Q: What surface of the target does the binder cover?

A: The binder, a nanobody, covers a largely nonpolar patch of helices and adjoining loops on a DUF6626 family protein from Rhizobium sp. SG_E_25_P2. All structures and binding effects here are computed estimates, untested by experiment.

Q: The target is MNVSEIYQAMRSLGLASSQVQFSTVWLGRSPRYYSQLVATGRQPSVGALLGLANRLGRIAPSLRPNSGHAMLDLKLALDRHCERRELLAVRRHSSHALAPVAGSEGR

The starting binder, our first reference, is QVKLQESGGGLVQPGESLTLSCAVSVRNLGGFSSGWYRQAPGKQREMVASIKLLGTTDYLDSVKGRFTVSRDNTKNTVKLQMNSLKPEDTAIYYCNAELNTIYGDYDYWGQGTQVTVSS

Folding the sequences together gives this model.
């Protein structure tokens, strides 16, 4: 998942009007945050993505049903992505321990 | 005007594979939920595979593990890889793209491509 795909989805749904507005209103970061991520090929922080997902979830119930469902589909994808990143980070720290972690089937 | 053009249908034997492709005439496919539906004669159209915003997928239970949907947002194409085909997969396959904005809902369909799996 890259930030330009997230931005294009937000544009297509009518939720983002500009890169600056996306960076500030939706990601809760500086005006150049989006353009800097694209330039460096980096992903947004988990904090920025969870903030975006939370904002989508708060707004979705007040929208037309189909638009609200599309926003919740986007939220679901963001939540799953963030969960995977956090799980992999925990697994990396645990793999420095003396024994391998006996993992559950969680994702 | 959004147009969807399917290709890749045909006649195959059981156990063989096909790849369906759908070209979608949009600037950005990124906000669309896309996928494939099928309709056999005398039956209701049913969802086969969908690929939602940011790549989340869903499948009809009878095709899970055999079919794979994918999307290329740079080429604005949606593909369906169909492996281990069975006679019950015989149908017209339709590409679908759906856009549900804060302003309105837009639902687009291709003309369909025939897939026939003979015994």
């Amino acid at each position: 998942m890259n930030v330009s795909e997230i931005y294009q989805a937000m544009r297509s749904l009518g939720l983002a009007s500009s890169q600056v507005q996306f960076s500030t209103v939706w990601l809760g970061r500086s005006p150049r945050y989006y353009s800097q991520l694209v330039a460096t090929g980096r992903q947004p922080s988990v904090g920025a993505l969870l903030g975006l997902a939370n904002r989508l979830g708060r707004i979705a119930p007040s929208l037309r049903p189909n638009s609200g469902h599309a926003m919740l589909d986007l939220k679901l994808a963001l939540d799953r992505h963030c969960e995977r990143r956090e799980l992999l980070a925990v697994r990396r720290h645990s793999s420095h321990a003396l024994a391998p972690v006996a993992g559950s089937e969680g994702r | 005007q959004v147009k969807l053009q399917e290709s890749g249908g045909g006649l195959v034997q059981p156990g063989e594979s096909l790849t369906l492709s759908c070209a979608v005439s949009v600037r950005n496919l990124g906000g669309f939920s896309s996928g494939w539906y099928r309709q056999a004669p005398g039956k209701q159209r049913e969802m086969v595979a969908s690929i939602k915003l940011l790549g989340t997928t869903d499948y009809l239970d009878s095709v899970k593990g055999r079919f794979t949907v994918s999307r290329d947002n740079t080429k604005n194409t949606v593909k369906l890889q169909m492996n281990s085909l069975k006679p019950e997969d015989t149908a017209i396959y339709y590409c679908n793209a759906e856009l549900n904005t804060i302003y309105g809902d837009y639902d687009y369909w291709g003309q369909g491509t025939q897939v026939t799996v003979s015994s």

Numbering is sequential along each chain. Binder Thr101, in CDR3, rests on target Leu13, and its backbone hydrogen-bonds to target Arg64 and Ser67. Does the T101V variant lose affinity?

A: Yes, a large loss is predicted, with no reliable pose. Valine is similar in size, so the missing hydroxyl may matter, perhaps for shaping the loop.

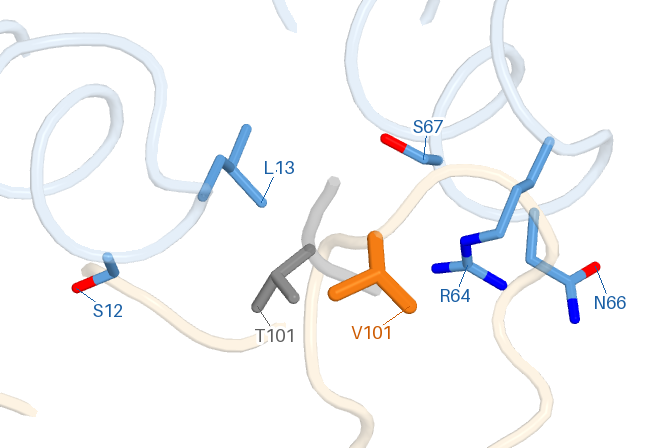
T101V overlaid on the reference pose near target Leu13, Arg64 and Ser67, with the old side chain gray, the new orange and target residues blue. Here and below, any dashes link polar atoms that lie close in one sampled model; the description keeps to bonds found in a majority of the models.

Q: Binder Asn100 lies against target Asn66. Does binding rise after N100S?

A: No, predicted binding falls sharply, and the placement becomes uncertain. Serine may be too short to cover Asn66.

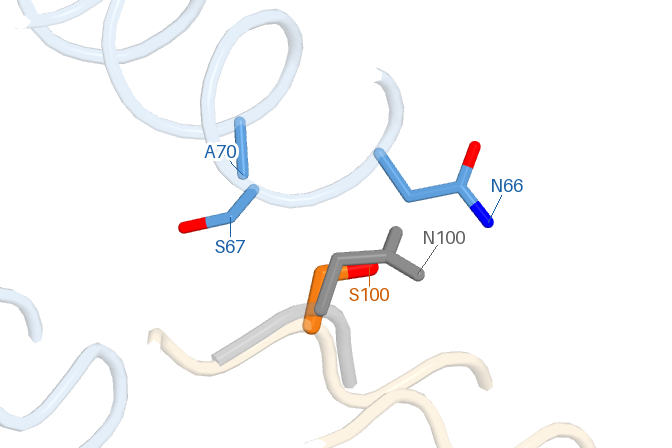
N100S near target Asn66, Ser67 and Ala70.

Q: Binder Tyr103 only grazes target Gly14 and Arg64. What affinity change is expected for Y103S?

A: A large decrease, with no dependable pose. Such faint contacts don't explain it; the ring may support CDR3 itself.

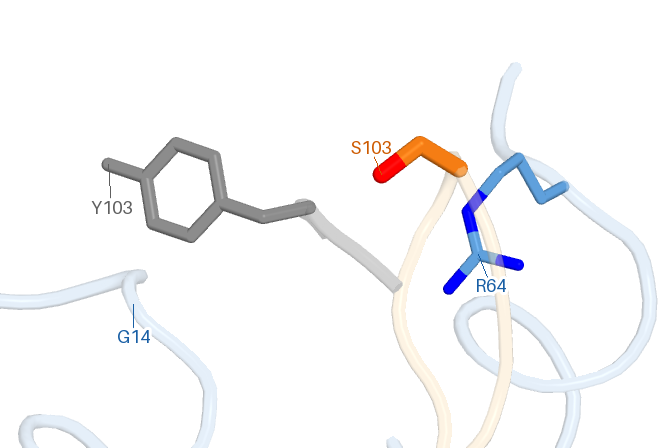
Y103S overlaid on the reference pose near target Gly14 and Arg64.

Q: Back at binder Asn100, beside target Asn66, how does N100Y change binding?

A: It boosts predicted binding and becomes the reference. Tyrosine still meets Asn66, perhaps offering a broader face to its amide. Binder Leu53 shifts from target Leu74 to Leu13.

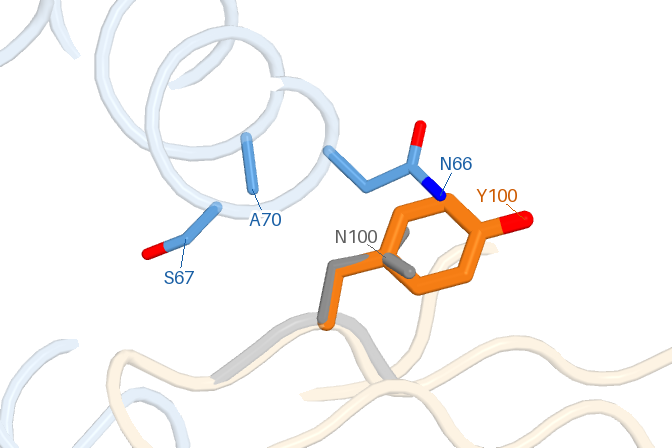
N100Y near target Asn66, Ser67 and Ala70.

Q: Binder Gly31 brushes target Ala9, Ser12 and Leu13. Binder Ile102 contacts target Gly14 and Leu15, with backbone hydrogen bonds to Leu13 and Ser67. How would you categorise G31N with I102L?

A: Affinity-neutral in the prediction, so neither is kept. Asn31 hydrogen-bonds to target Ser12, while Leu102 reaches target Leu63 but drops the Ser67 bond. Gains and losses may cancel.

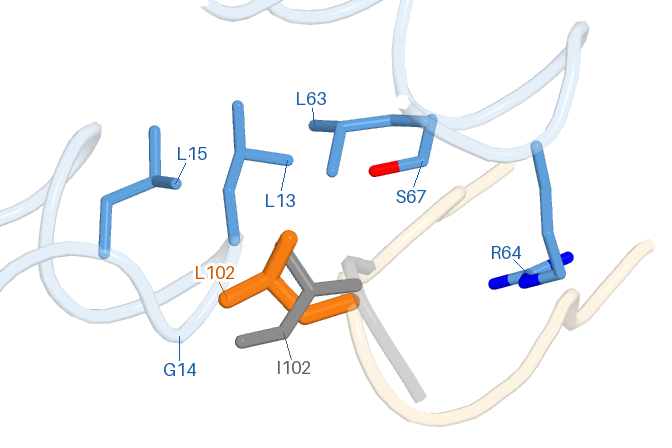
I102L among target Leu13, Gly14, Leu15 and Leu63.

Q: Binder Leu53, in CDR2, sits against target Leu13 and Ala70. Does L53I lose affinity?

A: No, predicted affinity is about preserved, and the reference stays. Isoleucine meets the same residues, as suits a similarly sized hydrophobic group.

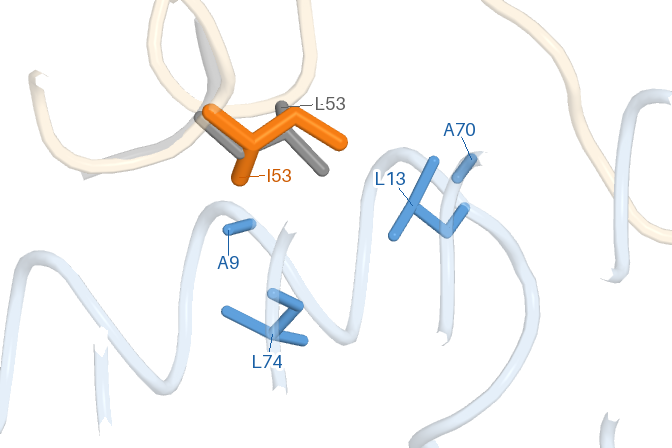
L53I near target Leu13, Ala70 and Leu74.

Q: Binder Tyr100 covers target Asn66, and Tyr103 skims target Gly14 and Arg64. Does binding rise after Y100W with Y103F?

A: No, it falls in the model. Both new rings keep those contacts, though binder Asn28 loses its hydrogen bond to target Gln8. Extra bulk or either missing hydroxyl could be responsible.

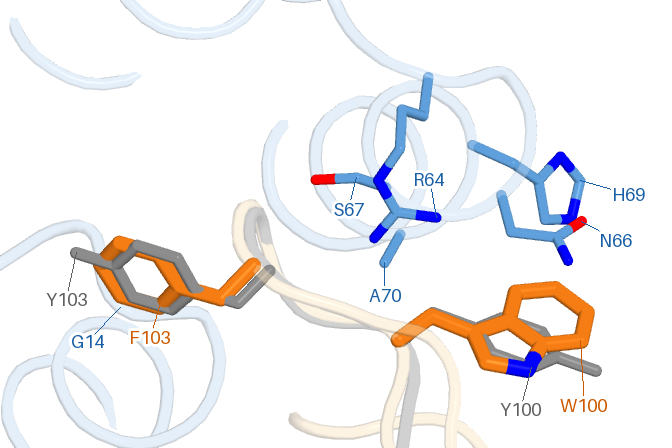
Y100W and Y103F near target Gly14, Arg64 and Asn66.

Q: Binder Gly30, in CDR1, hardly reaches target Ala9, and binder Leu99 leans on target Ser12. What change is expected for G30Y with L99K?

A: An increase, making this the reference. Tyr30 lies against target Glu5 and Gln8, its backbone bonding to Ser12. Lys99 hydrogen-bonds to target Ser12 and contacts Leu13. Either edit may help by engaging this helix more fully.

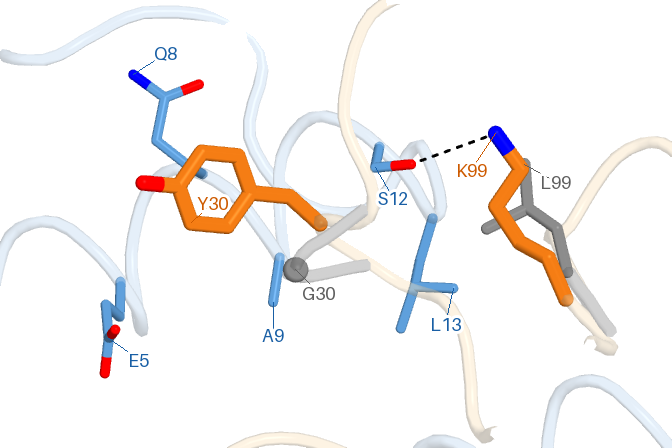
G30Y and L99K along target Glu5, Gln8, Ser12 and Leu13.

Q: With binder Tyr30 and Lys99 both bonded to target Ser12, how does Y30G with K99Q change binding?

A: It erodes predicted binding. Gly30 makes no lasting contact and Gln99 scarcely reaches Ser12, so a thinner grip on the helix is the likely cause.

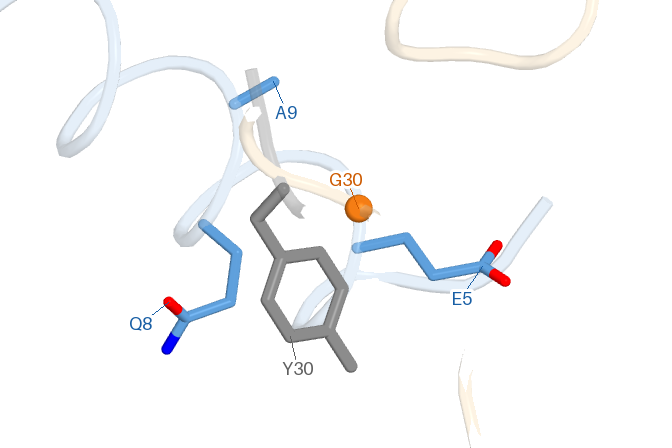
Y30G near target Glu5, Gln8 and Ala9.

Q: Binder Gly31 lightly touches target Ala9, Ser12 and Leu13. Binder Asp105 forms a salt bridge with target Arg64 and a hydrogen bond with Asn66. Where does G31A with D105K fall?

A: It is strongly affinity-reducing by prediction, with no settled pose. Lysine would put like charge beside Arg64, though the alanine may contribute too.

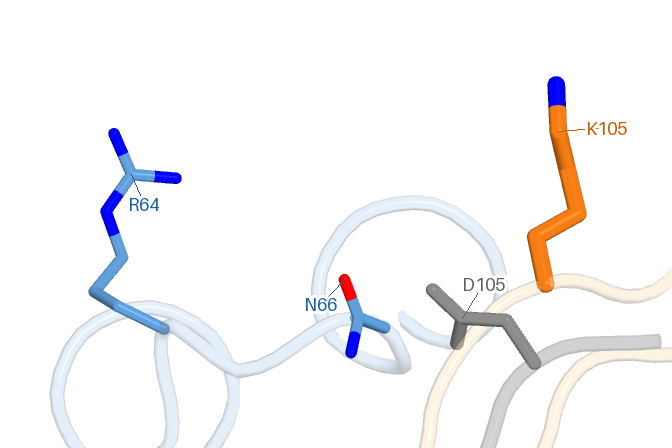
D105K near target Arg64 and Asn66.

Q: Binder Leu53 now contacts target Ala70 and Leu74. Does L53Y lose affinity?

A: Yes, a loss is predicted. Tyrosine touches target Ala9, Leu13 and Ala70, hydrogen-bonding to Ala70's backbone, but binder Leu54 leaves target Ile6 and Ala77. The ring may dislodge its neighbor from that hydrophobic patch.

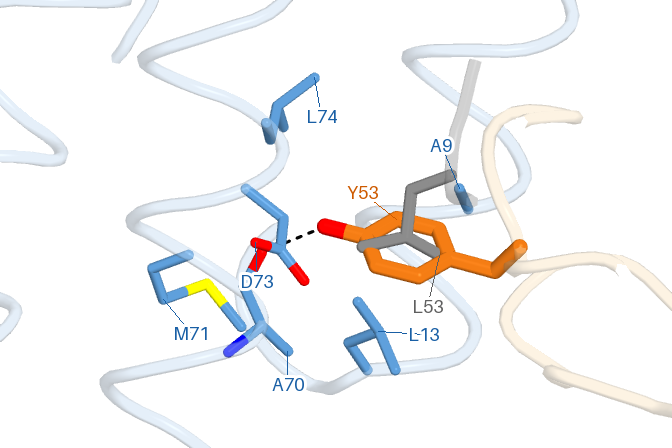
L53Y near target Ala9, Leu13 and Ala70.

Q: Binder Gly31 sits loosely by target Ser12, while Lys99 bonds to that serine and touches target Leu13. Does binding rise after G31T with K99L?

A: No, computed binding falls. Thr31 contacts target Gln8 and Ser12, but Leu99 merely rests on Ser12, and binder Tyr30 also loses its bond there. Those lost hydrogen bonds plausibly outweigh the added packing.

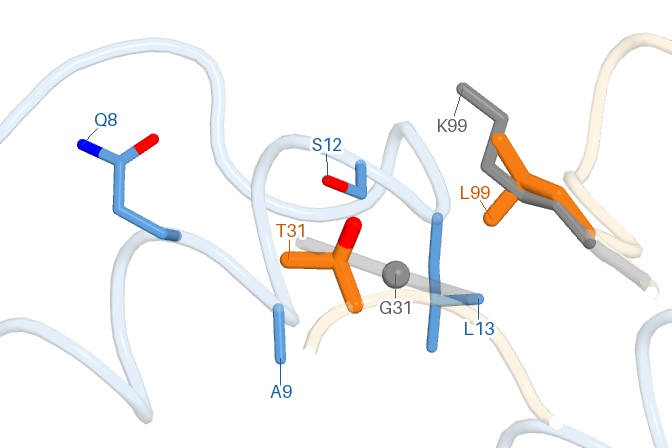
G31T and K99L near target Gln8, Ser12 and Leu13.

Q: Binder Leu53 meets target Ala70 and Leu74. Binder Ile102 touches target Gly14, with backbone bonds to Leu13 and Arg64. What is expected for L53H with I102L?

A: A large decrease. His53 adds target Asp73 and Leu102 adds target Leu15 and Leu63, but binder positions 102 and 104 lose their backbone bonds to Arg64. I102L was tolerated in an earlier pair, so a polar ring on a nonpolar surface is the likelier, though unproven, cause.

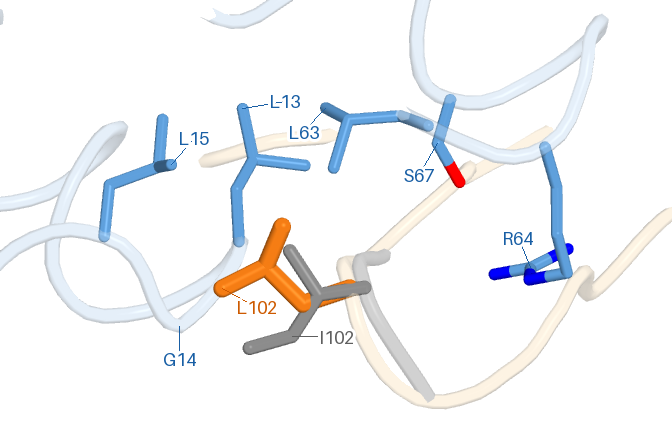
I102L near target Leu13, Leu15, Leu63 and Arg64.

Q: Binder Tyr30 spans target Glu5 and Gln8 and bonds to Ser12 through its backbone. How does Y30V change binding?

A: It weakens predicted binding. Valine keeps only Gln8, and binder Lys99 also lets go of target Ser12 and Leu13. This lone edit suggests the large ring steadies the neighboring contacts.

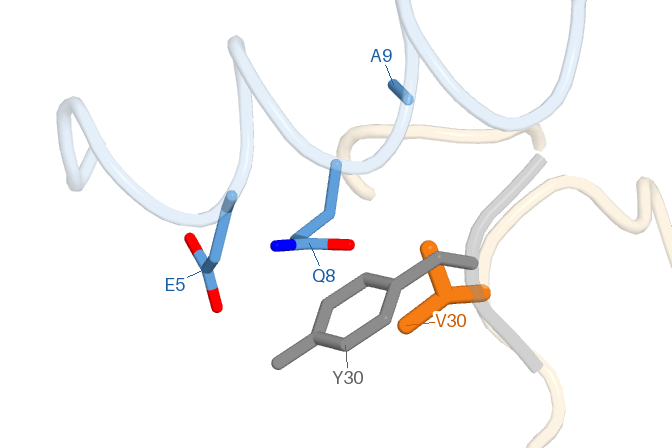
Y30V near target Glu5, Gln8 and Ala9.

Q: Binder Leu53 rests on target Ala70 and Leu74, and binder Gly104 makes a backbone bond to target Arg64. How would you categorise L53I with G104Y?

A: Affinity-enhancing in the model, and both edits enter the reference. Ile53 retains Leu74 and Tyr104 keeps the Arg64 bond. The backbones of binder Thr101 and Tyr103 gain bonds to target Ser67 and Arg64, respectively. Replacing glycine may stiffen CDR3; L53I alone was neutral, but in a different background.

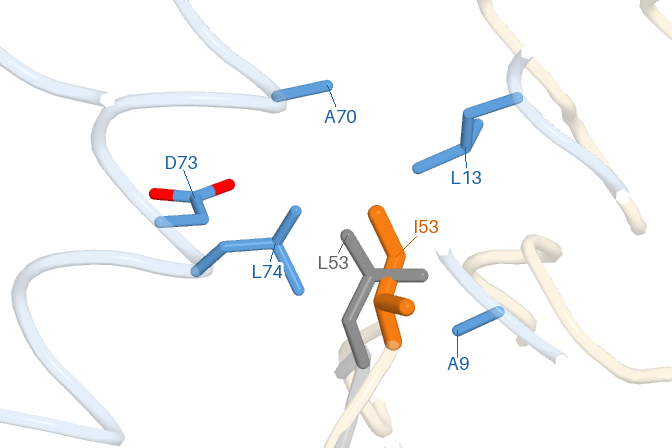
L53I near target Ala70 and Leu74.

Q: Binder Lys52 just reaches target Asp73, and Tyr100 lies on target Asn66. Does K52Y with Y100L lose affinity?

A: Yes, heavily by prediction, with no trustworthy pose. Losing the ring at 100 or the positive charge near Asp73 could each explain it.

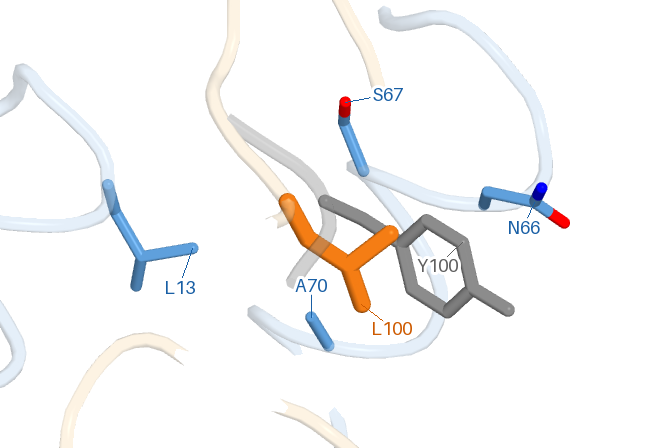
Y100L near target Asn66, Ser67 and Ala70.

Q: Binder Tyr30 contacts target Glu5, Gln8 and Ser12, and Ile53 contacts target Leu74. Does binding rise after Y30G with I53R?

A: No, it is predicted to fall steeply, and no clear pose emerges. The pair removes a useful ring and brings charge to a hydrophobic surface, and both probably hurt.

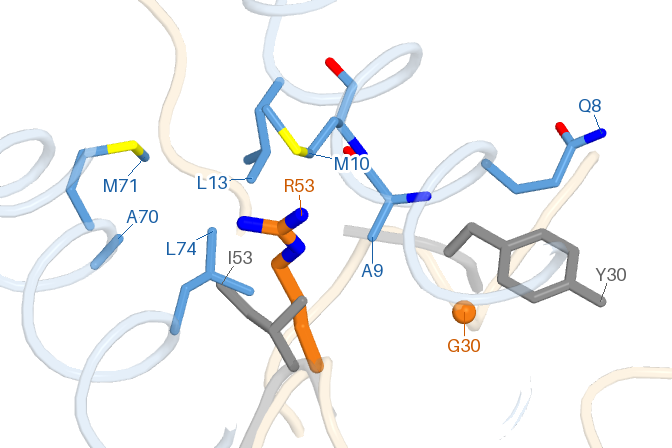
Y30G and I53R overlaid on the reference pose near target Gln8, Ala9 and Leu74.

Q: Binder Tyr100 and Asp105 both touch target Asn66, and Asp105 pairs with target Arg64. What is expected for Y100M with D105N?

A: A large decrease, with the pose unresolved. Asparagine cannot form the salt bridge and methionine lacks a flat ring; their shares cannot be separated.

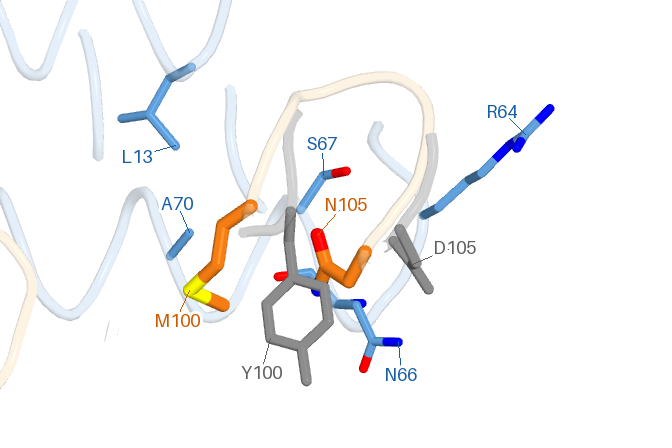
Y100M and D105N near target Arg64 and Asn66.

Q: Which design is best overall?

A: The one carrying G30Y, L53I, L99K, N100Y and G104Y, predicted to bind far better than the start, with a confidently modelled interface. Its sequence is QVKLQESGGGLVQPGESLTLSCAVSVRNLYGFSSGWYRQAPGKQREMVASIKILGTTDYLDSVKGRFTVSRDNTKNTVKLQMNSLKPEDTAIYYCNAEKYTIYYDYDYWGQGTQVTVSS

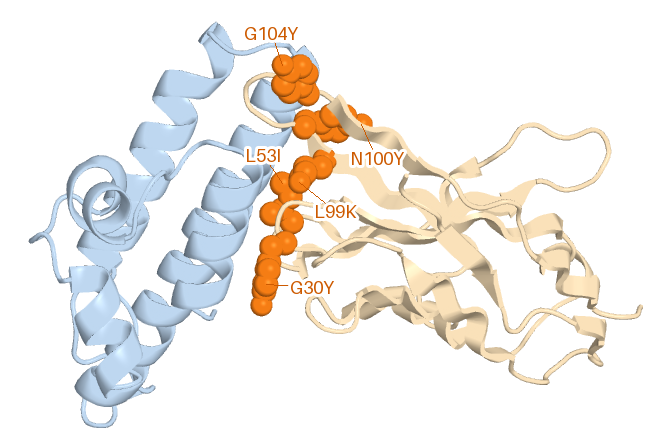
The final complex, target pale blue and binder pale orange, with side chains that differ from the start as orange spheres.

Q: What does this target want from a binder?

A: The predictions favor a CDR3 whose backbone, from 101 to 104, bonds to target Leu13, Arg64 and Ser67. Single edits support tyrosine at 100, threonine at 101 and tyrosine over serine at 103. Paired edits suggest aspartate at 105 for target Arg64, lysine at 99 for target Ser12, and tyrosine at 104.

Elsewhere, they favor tyrosine at binder position 30, against target Glu5 and Gln8, and aliphatic residues at 53 and 54, around target Leu74. They disfavor small residues at 30, 100 or 103, valine at 101, a ring or charge at 53, and probably any loss of negative charge at 105.